Mutating an antibody Fv against a CdiI immunity protein domain

The antibody covered a mostly helical surface of its target, a CdiI immunity protein domain-containing protein, where a tyrosine and an arginine lay among hydrophobic and acidic side chains. All structures and binding effects described here were computed, and only experiments could confirm them.

Target: MTNKEIETLDLFIYRTSMWINPIDKNTITSFIHGFEAGTDKKSFTSLLKDYLESEHNINGSNQGWPNQVLLYAQKNELSWSNAFLELGITIISKLKTVANNELS

Starting Fv: VH: EVQLQQSGPGLVKPSQTLSLTCAISGDSISKEFTEWNWIRQSPSRGLEWLGRTHYFGFWKNDYAVSVKSRITINPDTSKNQFSLQLNSVTPEDTAVYYCAREVIRSEGGRLDLGLDVWGQGTMVTVSS VL: QAVVTQPASVSGSPGQSITISCTGTSSRFFDLIPISWYQQHPGKAPKLIIYEGSIRASGISYRFSGSKSGNTASLTISGLQAEDEANYYCSSDLNYISFGGGTKVTVL

Co-folded model of the target and the binder:
Amino acid sequence: MTNKEIETLDLFIYRTSMWINPIDKNTITSFIHGFEAGTDKKSFTSLLKDYLESEHNINGSNQGWPNQVLLYAQKNELSWSNAFLELGITIISKLKTVANNELS
Amino acid sequence: EVQLQQSGPGLVKPSQTLSLTCAISGDSISKEFTEWNWIRQSPSRGLEWLGRTHYFGFWKNDYAVSVKSRITINPDTSKNQFSLQLNSVTPEDTAVYYCAREVIRSEGGRLDLGLDVWGQGTMVTVSS
Amino acid sequence: QAVVTQPASVSGSPGQSITISCTGTSSRFFDLIPISWYQQHPGKAPKLIIYEGSIRASGISYRFSGSKSGNTASLTISGLQAEDEANYYCSSDLNYISFGGGTKVTVL
Repeated sequence: MTNKEIETLDLFIYRTSMWINPIDKNTITSFIHGFEAGTDKKSFTSLLKDYLESEHNINGSNQGWPNQVLLYAQKNELSWSNAFLELGITIISKLKTVANNELS
Repeated sequence: EVQLQQSGPGLVKPSQTLSLTCAISGDSISKEFTEWNWIRQSPSRGLEWLGRTHYFGFWKNDYAVSVKSRITINPDTSKNQFSLQLNSVTPEDTAVYYCAREVIRSEGGRLDLGLDVWGQGTMVTVSS
Repeated sequence: QAVVTQPASVSGSPGQSITISCTGTSSRFFDLIPISWYQQHPGKAPKLIIYEGSIRASGISYRFSGSKSGNTASLTISGLQAEDEANYYCSSDLNYISFGGGTKVTVL
């Protein structure tokens, strides 16, 4: 991902209301899908899926990554949007690490 | 040298609307990546963030859940100021009210956040 | 949602170092949440001293340092001086700002 793409997702996670209203599953999912349609790679959702599979044993299905977030939310007694924000902060941190290593 | 100057009445009757204004000098209220906040402080609740207004292509507000049904924050670009209105006040709303600026900086993949400029504070008493 | 807690008071003698803790209650990602520290003298507005857990605000003495590890952020004041006697607040910021209850620092 480019630095500008990472910065945009960073702002989305830490200041979600700047981008969408209301803050819920449908608006968040629409933003991420629209954002990734404009990028060369689906780096955020790919890393999110891999993370949920490897670290939390939440495998993908035909319902996609929003269902994986739902299962995470249920496991951890979170709302869907709070589960997404928790996972998003983790995934953005990983994307920043990957981007720095590829530039060096 | 950004300064925030507060004004508004210090005494409000129960069930009335608390109304305060924060005037900005040395900065623009419509500057992107800049958020304009209201915070209050009381002995029983300490510091409590109430909400903010900010401009990113259009105006957006965020309000603390505890007050979201009663609060309005309005920017006034022509006067370079922003206001707080809190409806239906009770003695529990007695506090020192502060306005504060937060600049959102993204440097080296890091998001720097902090309330870096504060108004002088306005003591508001809700007396019955 | 990232509620933080602080001790009610901390004391130290002039010249000593003291540490104030700011603990996330149940956050497994607390070390990724922006944490700020504010100093407040009686009758005055809070003043930002540390942001992003460890970065000093402009004009803040190097005697103030911040760190963050696991579920706890820490503010350390070295070379304690009389003017450091104040209330100190941490805050967390993920969409909404949440303040700790504050810590009264007493210089003995």

Binder residues are marked VH or VL and numbered sequentially along each chain; unmarked residues are the target's. In the starting model, the first running best, VH E35, VH E102 and VL D93 formed salt bridges with R15. Both chains surrounded Y14, and CDR-L1 lay over E86 and I89.

1. VH E35W + VH H54D + VH I104E replaced, respectively, a salt-bridge partner of R15, a contact with M18 and a residue grazing L11 and R15. Predicted binding was about the same. The tryptophan lay against L11, R15 and M18, so added packing may have offset the lost charge pair.

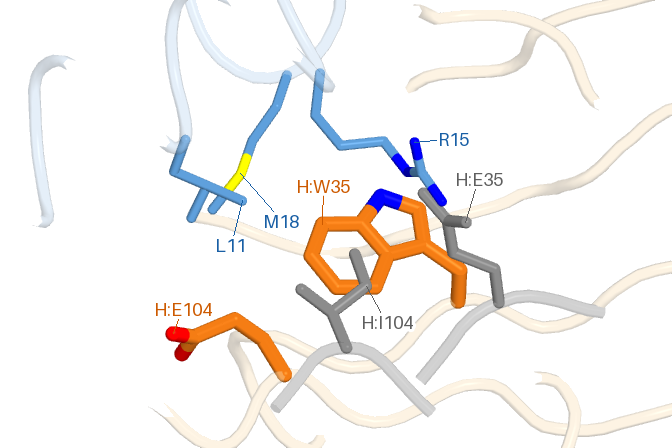
VH E35W and VH I104E near L11, R15 and M18, with old side chains gray, new ones orange and target residues blue. Dashes in these pictures mark polar contacts in a single prediction; the discussion ignores those that don't recur across predictions.

2. VH S106L + VH R110S + VL D93F changed CDR-H3 residues that touched E7 and brushed K96, plus the CDR-L3 aspartate paired with R15. The mutant ranked lower. The leucine met L11, the serine hydrogen-bonded to D10, and the phenylalanine touched Y14 and R15. These gains apparently did not repay the loss of the salt bridge and of hydrogen bonds to K96 and I13.

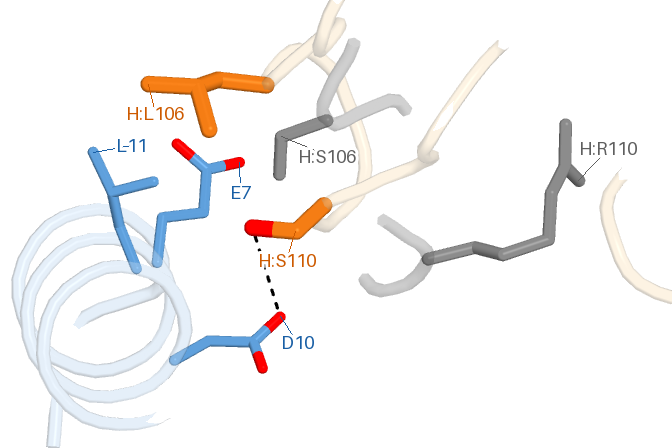
VH R110S and VH S106L beside E7, D10 and L11.

3. VH I104H + VH S106G + VL F29V altered marginal contacts with L11 and R15, a contact with E7, and a CDR-L1 ring resting on E86 and I89. The ranking hardly moved. The histidine stayed peripheral, the glycine lost E7 and the valine kept both partners, suggesting that neither the serine nor the ring was essential.

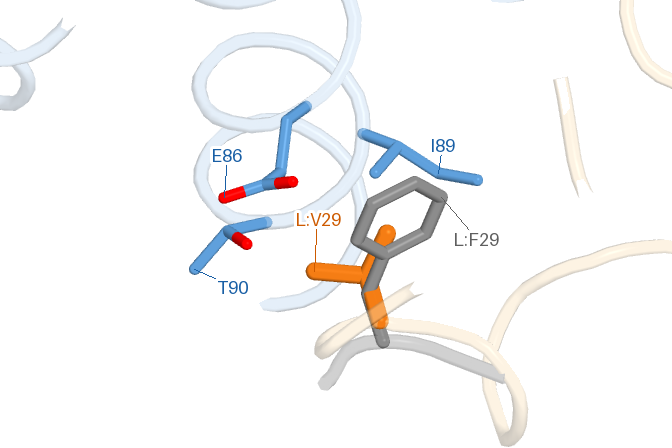
VL F29V with E86, I89 and T90.

4. VL F29I + VL L94G exchanged the same ring and removed a CDR-L3 side chain lying against Y14. This mutant roughly matched the running best in silico. The isoleucine retained E86 and I89, while a hydrogen bond from the glycine backbone to R15 perhaps compensated for lost packing.

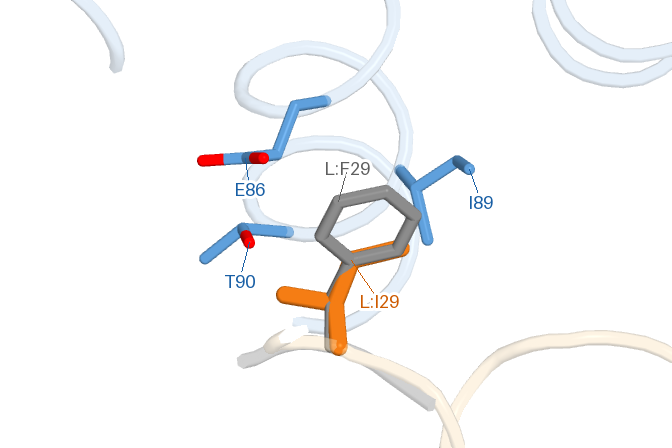
VL F29I with E86, I89 and T90.

5. VH E35Q + VH G109Q + VH L113D + VL F29R affected an R15 salt bridge, a backbone hydrogen bond to K96, a faint R15 contact and the packing over E86 and I89. Predicted binding was weaker. VH Q35 only skimmed R15 and M18, and the other new residues made no lasting contact. Any of these losses could have contributed.

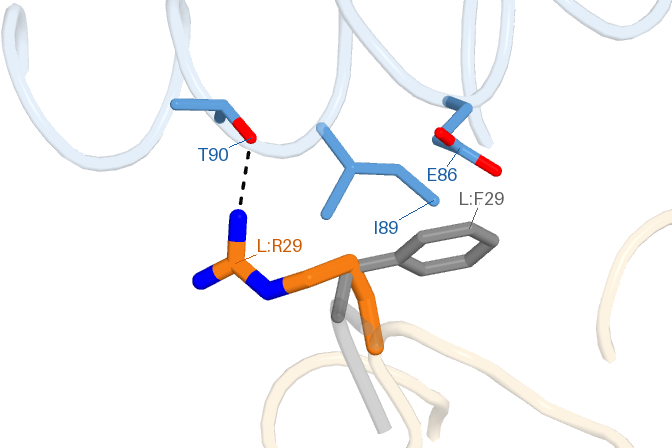
VL F29R with E86, I89 and T90.

6. VL R28K + VL L94I replaced an arginine that hydrogen-bonded to N76 and paired with E86, along with the leucine on Y14. The mutant ranked about level. The lysine lost both interactions, whereas the isoleucine kept Y14 and added I89. Either the effects cancelled or that salt bridge mattered little.

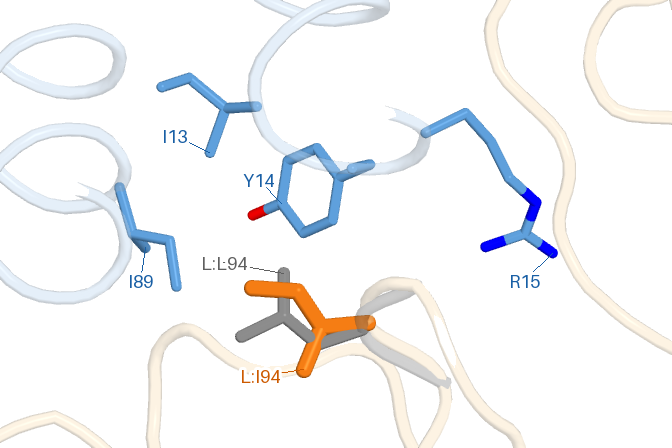
VL L94I among I13, Y14, R15 and I89.

7. VL F29I + VL L32Y changed two CDR-L1 residues touching I89, the second also bonded to Y14 through its backbone. No clear difference in binding was predicted. The tyrosine preserved the leucine's contacts and reached S93, while the isoleucine held only E86, possibly an even trade.

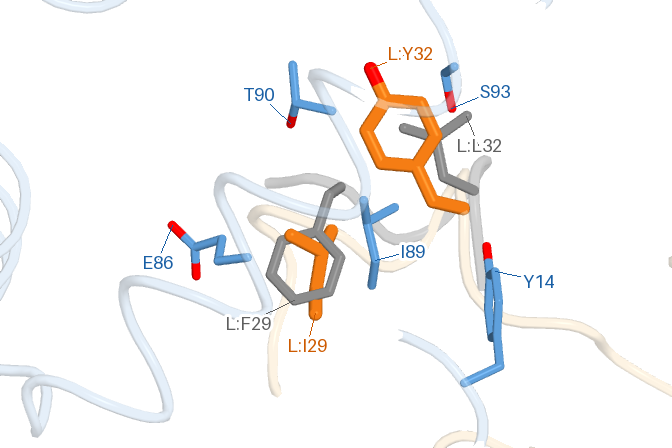
VL L32Y and VL F29I near Y14, E86, I89, T90 and S93.

8. VH G109L + VL F29I altered the CDR-H3 glycine bonded to K96 and the ring over E86 and I89. The mutant was predicted to bind better and became the running best. The leucine kept the backbone bond and nestled against N3 and K96, and the isoleucine retained the ring's partners. Leucine can cover the hydrocarbon part of a lysine as glycine cannot, a plausible source of the gain, although this mutation was never tested alone.

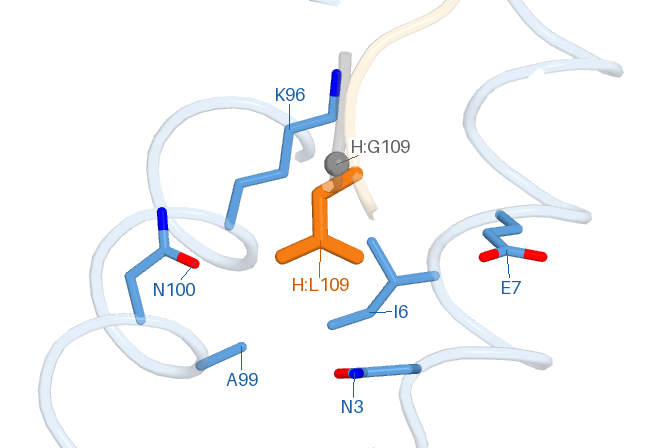
VH G109L near N3, I6, E7 and K96.

9. VH D112W + VL L94F + VL N95Q + VL I97P came next. VL L94 touched I13 and Y14, VL N95 hydrogen-bonded to I13, Y14 and T16, and the other two had no stable contact. The mutant outperformed the running best in silico and replaced it. The phenylalanine extended to L85 and I89, the glutamine kept the hydrogen bonds, and the tryptophan and proline stayed off the target. Fuller coverage of the hydrophobic patch may have helped, as might a change in loop shape.

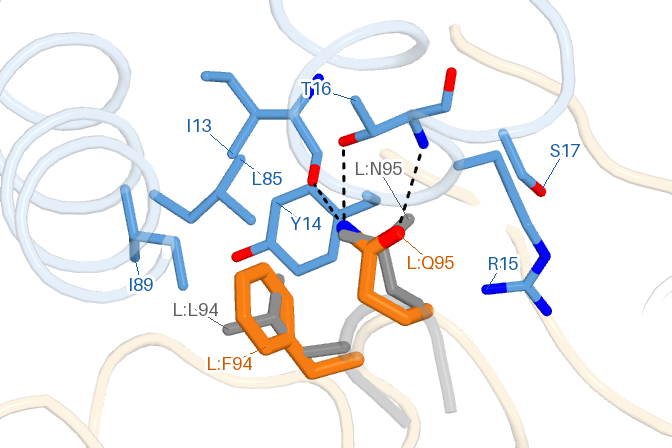
VL N95Q and VL L94F among I13, Y14, T16, L85 and I89.

10. VH I104V + VH L113H + VL R28K + VL I29Y changed two CDR-H3 neighbours of R15 and two CDR-L1 partners of E86. Predicted binding held steady. The valine touched L11 and R15, the histidine made no lasting contact, and the lysine lost the salt bridge. The tyrosine stayed on E86 and hydrogen-bonded to Y72, perhaps balancing that loss.

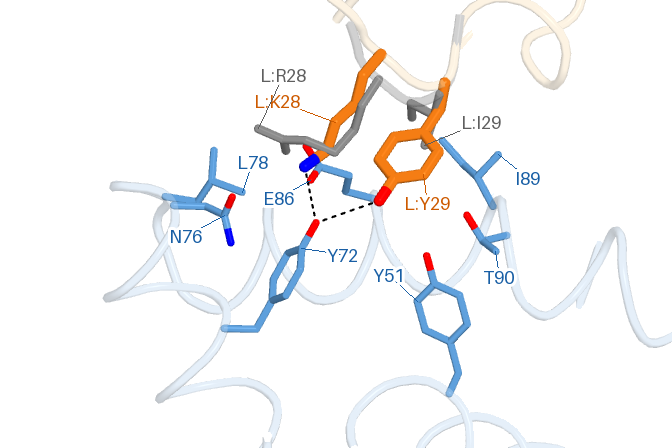
VL I29Y and VL R28K near Y72, N76, E86 and I89.

11. VH R52Q + VH H54Y, in CDR-H2, replaced an arginine that bonded to S17 but sat near the similarly charged R15, and the histidine on M18. The ranking was essentially unchanged. The glutamine disengaged, while the tyrosine hydrogen-bonded to the S17 and M18 backbone. Any relief of repulsion may have been offset by losing the arginine's bond.

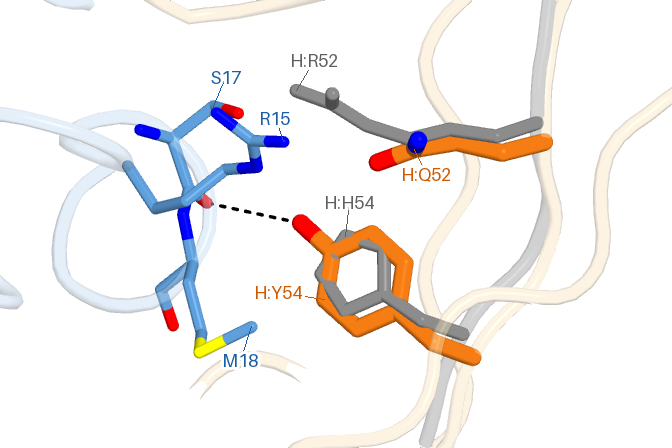
VH H54Y and VH R52Q beside R15, S17 and M18.

12. VH R105K + VH S106D + VL D93F altered a residue grazing L11, a serine contacting E7, D10 and L11, and the aspartate paired with R15. The mutant underperformed in silico. The lysine paired with E7, but VH D106 lost the serine's contacts and the phenylalanine offered R15 only packing. Placing an acid near E7 and D10 while removing one from R15 probably worsened the charge match.

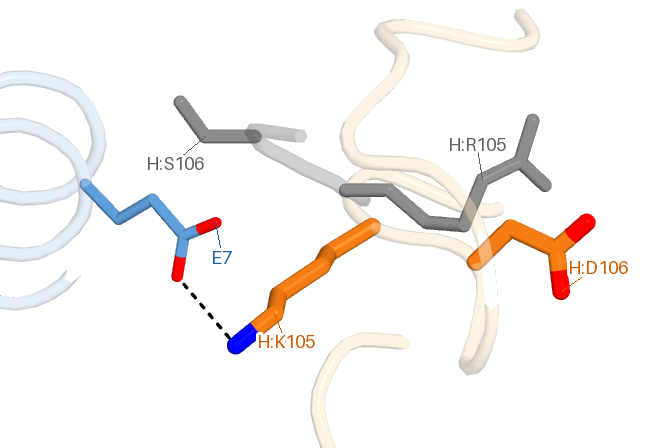
VH S106D and VH R105K near E7, with the old binder laid onto the new pose.

13. VH L109R + VL L32F + VL F94K + VL Q95F changed the leucine against N3, I6 and K96, the leucine over I89 and S93, the ring in the hydrophobic patch, and the glutamine bonded to I13, Y14 and T16. Predicted binding was far weaker. VL F32 added T90, but the arginine held only N3 and the lysine only I89. VL F95 traded the glutamine's bonds for packing and a backbone bond to R15, and VL D93 lost its salt bridge. Putting charges at packing sites and a ring at a hydrogen-bonding site likely mismatched both.

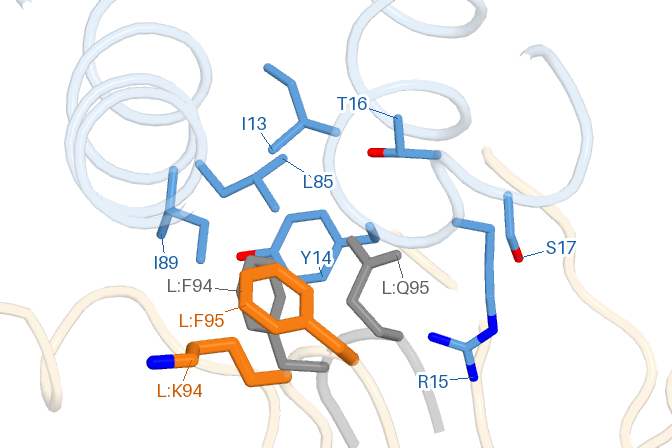
VL Q95F and VL F94K among I13, Y14, R15, T16, L85 and I89.

14. VH R52D + VH F56S + VL L32Y + VL D93I replaced the arginine at S17, a ring on M18 and W19, the leucine over I89 and S93, and the aspartate at R15. The mutant ranked alongside the running best. VH D52 disengaged, the serine bonded to the M18 backbone, and the tyrosine added T90. The isoleucine touched Y14 and bonded to R15 through its backbone, so this salt bridge seemed replaceable in some combinations.

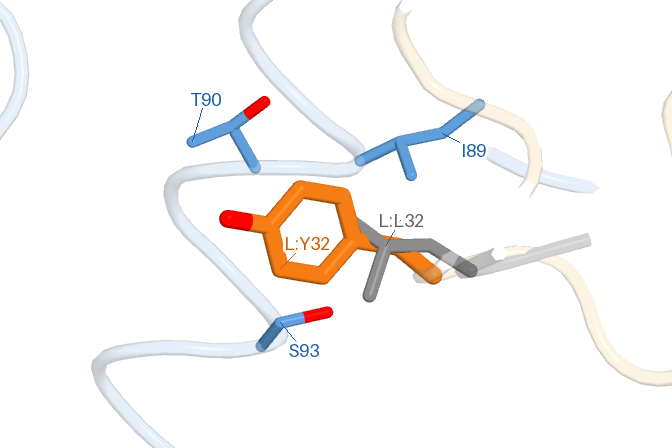
VL L32Y beside I89, T90 and S93.

15. VH L113A + VH G114E + VL G53V changed a CDR-H3 leucine that skimmed R15 and two residues without stable contacts. Predicted binding was stronger, making this the running best. The alanine lay against Y14 and bonded to it through the backbone, and VL D93 also gained a backbone bond to Y14. A smaller side chain may have let the loop settle there, though the glutamate and valine, still off the target, could have acted indirectly.

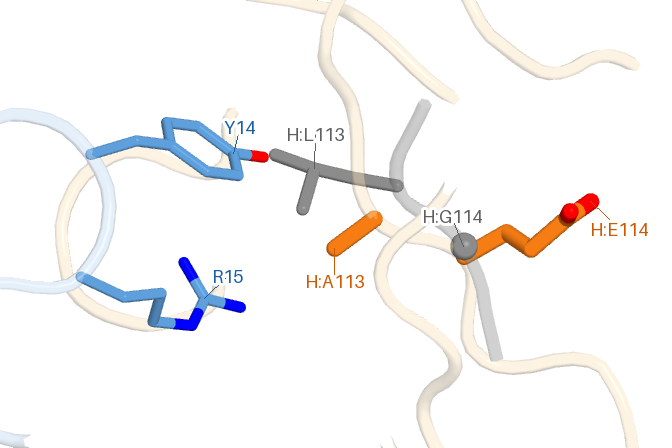
VH L113A and VH G114E with Y14 and R15.

16. VL I29P + VL P34L + VL F94I + VL Y96F altered the contact with E86 and I89, a proline on Y14, the ring in the hydrophobic patch and a tyrosine brushing R15. The mutant was predicted to bind worse. VL L34 and VL F96 behaved like their predecessors, but VL P29 lost contact and VL I94 no longer reached I13 or L85. VL L32 also left I89 and S93, so thinner hydrophobic coverage was the likely cause.

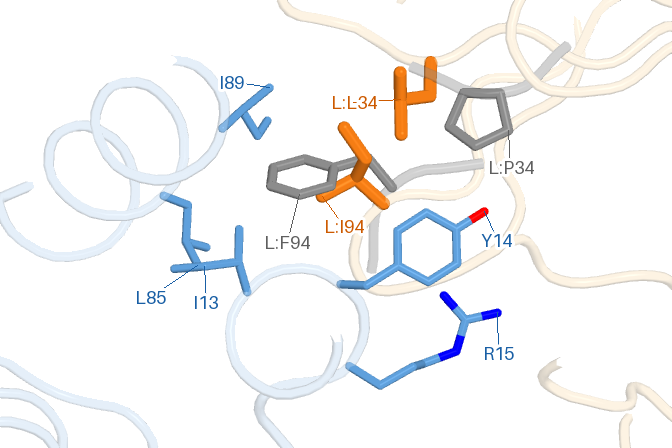
VL F94I and VL P34L among I13, Y14, R15, L85 and I89.

17. VH R52S + VH F56I + VH L111N replaced the arginine at S17, the ring on M18 and W19, and a leucine against D10, L11 and Y14. It ranked below the running best. The serine disengaged and the isoleucine lost W19, while the asparagine bonded to D10 and still touched L11 and Y14. Since other replacements at VH R52 and VH F56 had been tolerated, a polar amide in a largely hydrophobic spot was a plausible but unproven cause.

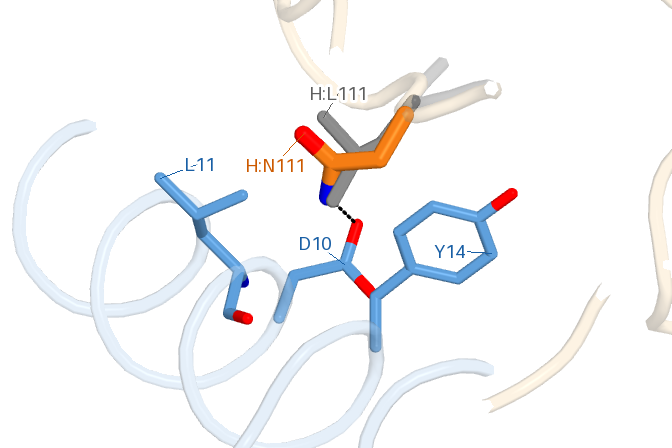
VH L111N beside D10, L11 and Y14.

Mutant 15 was the best overall and was predicted to bind far better than the start. It carried VH G109L + VH D112W + VH L113A + VH G114E + VL F29I + VL G53V + VL L94F + VL N95Q + VL I97P.

Final Fv: VH: EVQLQQSGPGLVKPSQTLSLTCAISGDSISKEFTEWNWIRQSPSRGLEWLGRTHYFGFWKNDYAVSVKSRITINPDTSKNQFSLQLNSVTPEDTAVYYCAREVIRSEGLRLWAELDVWGQGTMVTVSS VL: QAVVTQPASVSGSPGQSITISCTGTSSRIFDLIPISWYQQHPGKAPKLIIYEVSIRASGISYRFSGSKSGNTASLTISGLQAEDEANYYCSSDFQYPSFGGGTKVTVL

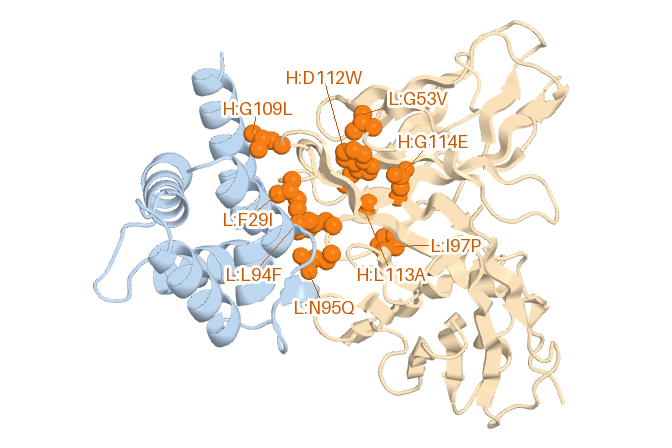
The final complex, with the target pale blue, the binder pale orange and side chains that differ from the start as orange spheres.

Mutations always came in groups, so preferences at single positions remained inferences. The predictions favored a binder that enclosed Y14 and R15, with acids at VH 35, VH 102 and VL 93 around the arginine, and leucine at VH 111 and a small residue at VH 113 against the tyrosine. They also favored an aromatic ring at VL 94 spanning I13, Y14, L85 and I89, an amide at VL 95 to bond with the target backbone, leucine at VH 109 against N3 and K96, and hydrophobic or aromatic side chains at VL 29 and VL 32.

The predictions disfavored combinations with positive charges at VL 29, VL 94 or VH 109, proline at VL 29, phenylalanine at VL 93 or VL 95, aspartate at VH 106, or asparagine at VH 111. Giving up a salt bridge to R15 was tolerated only alongside new contacts, and even then not reliably.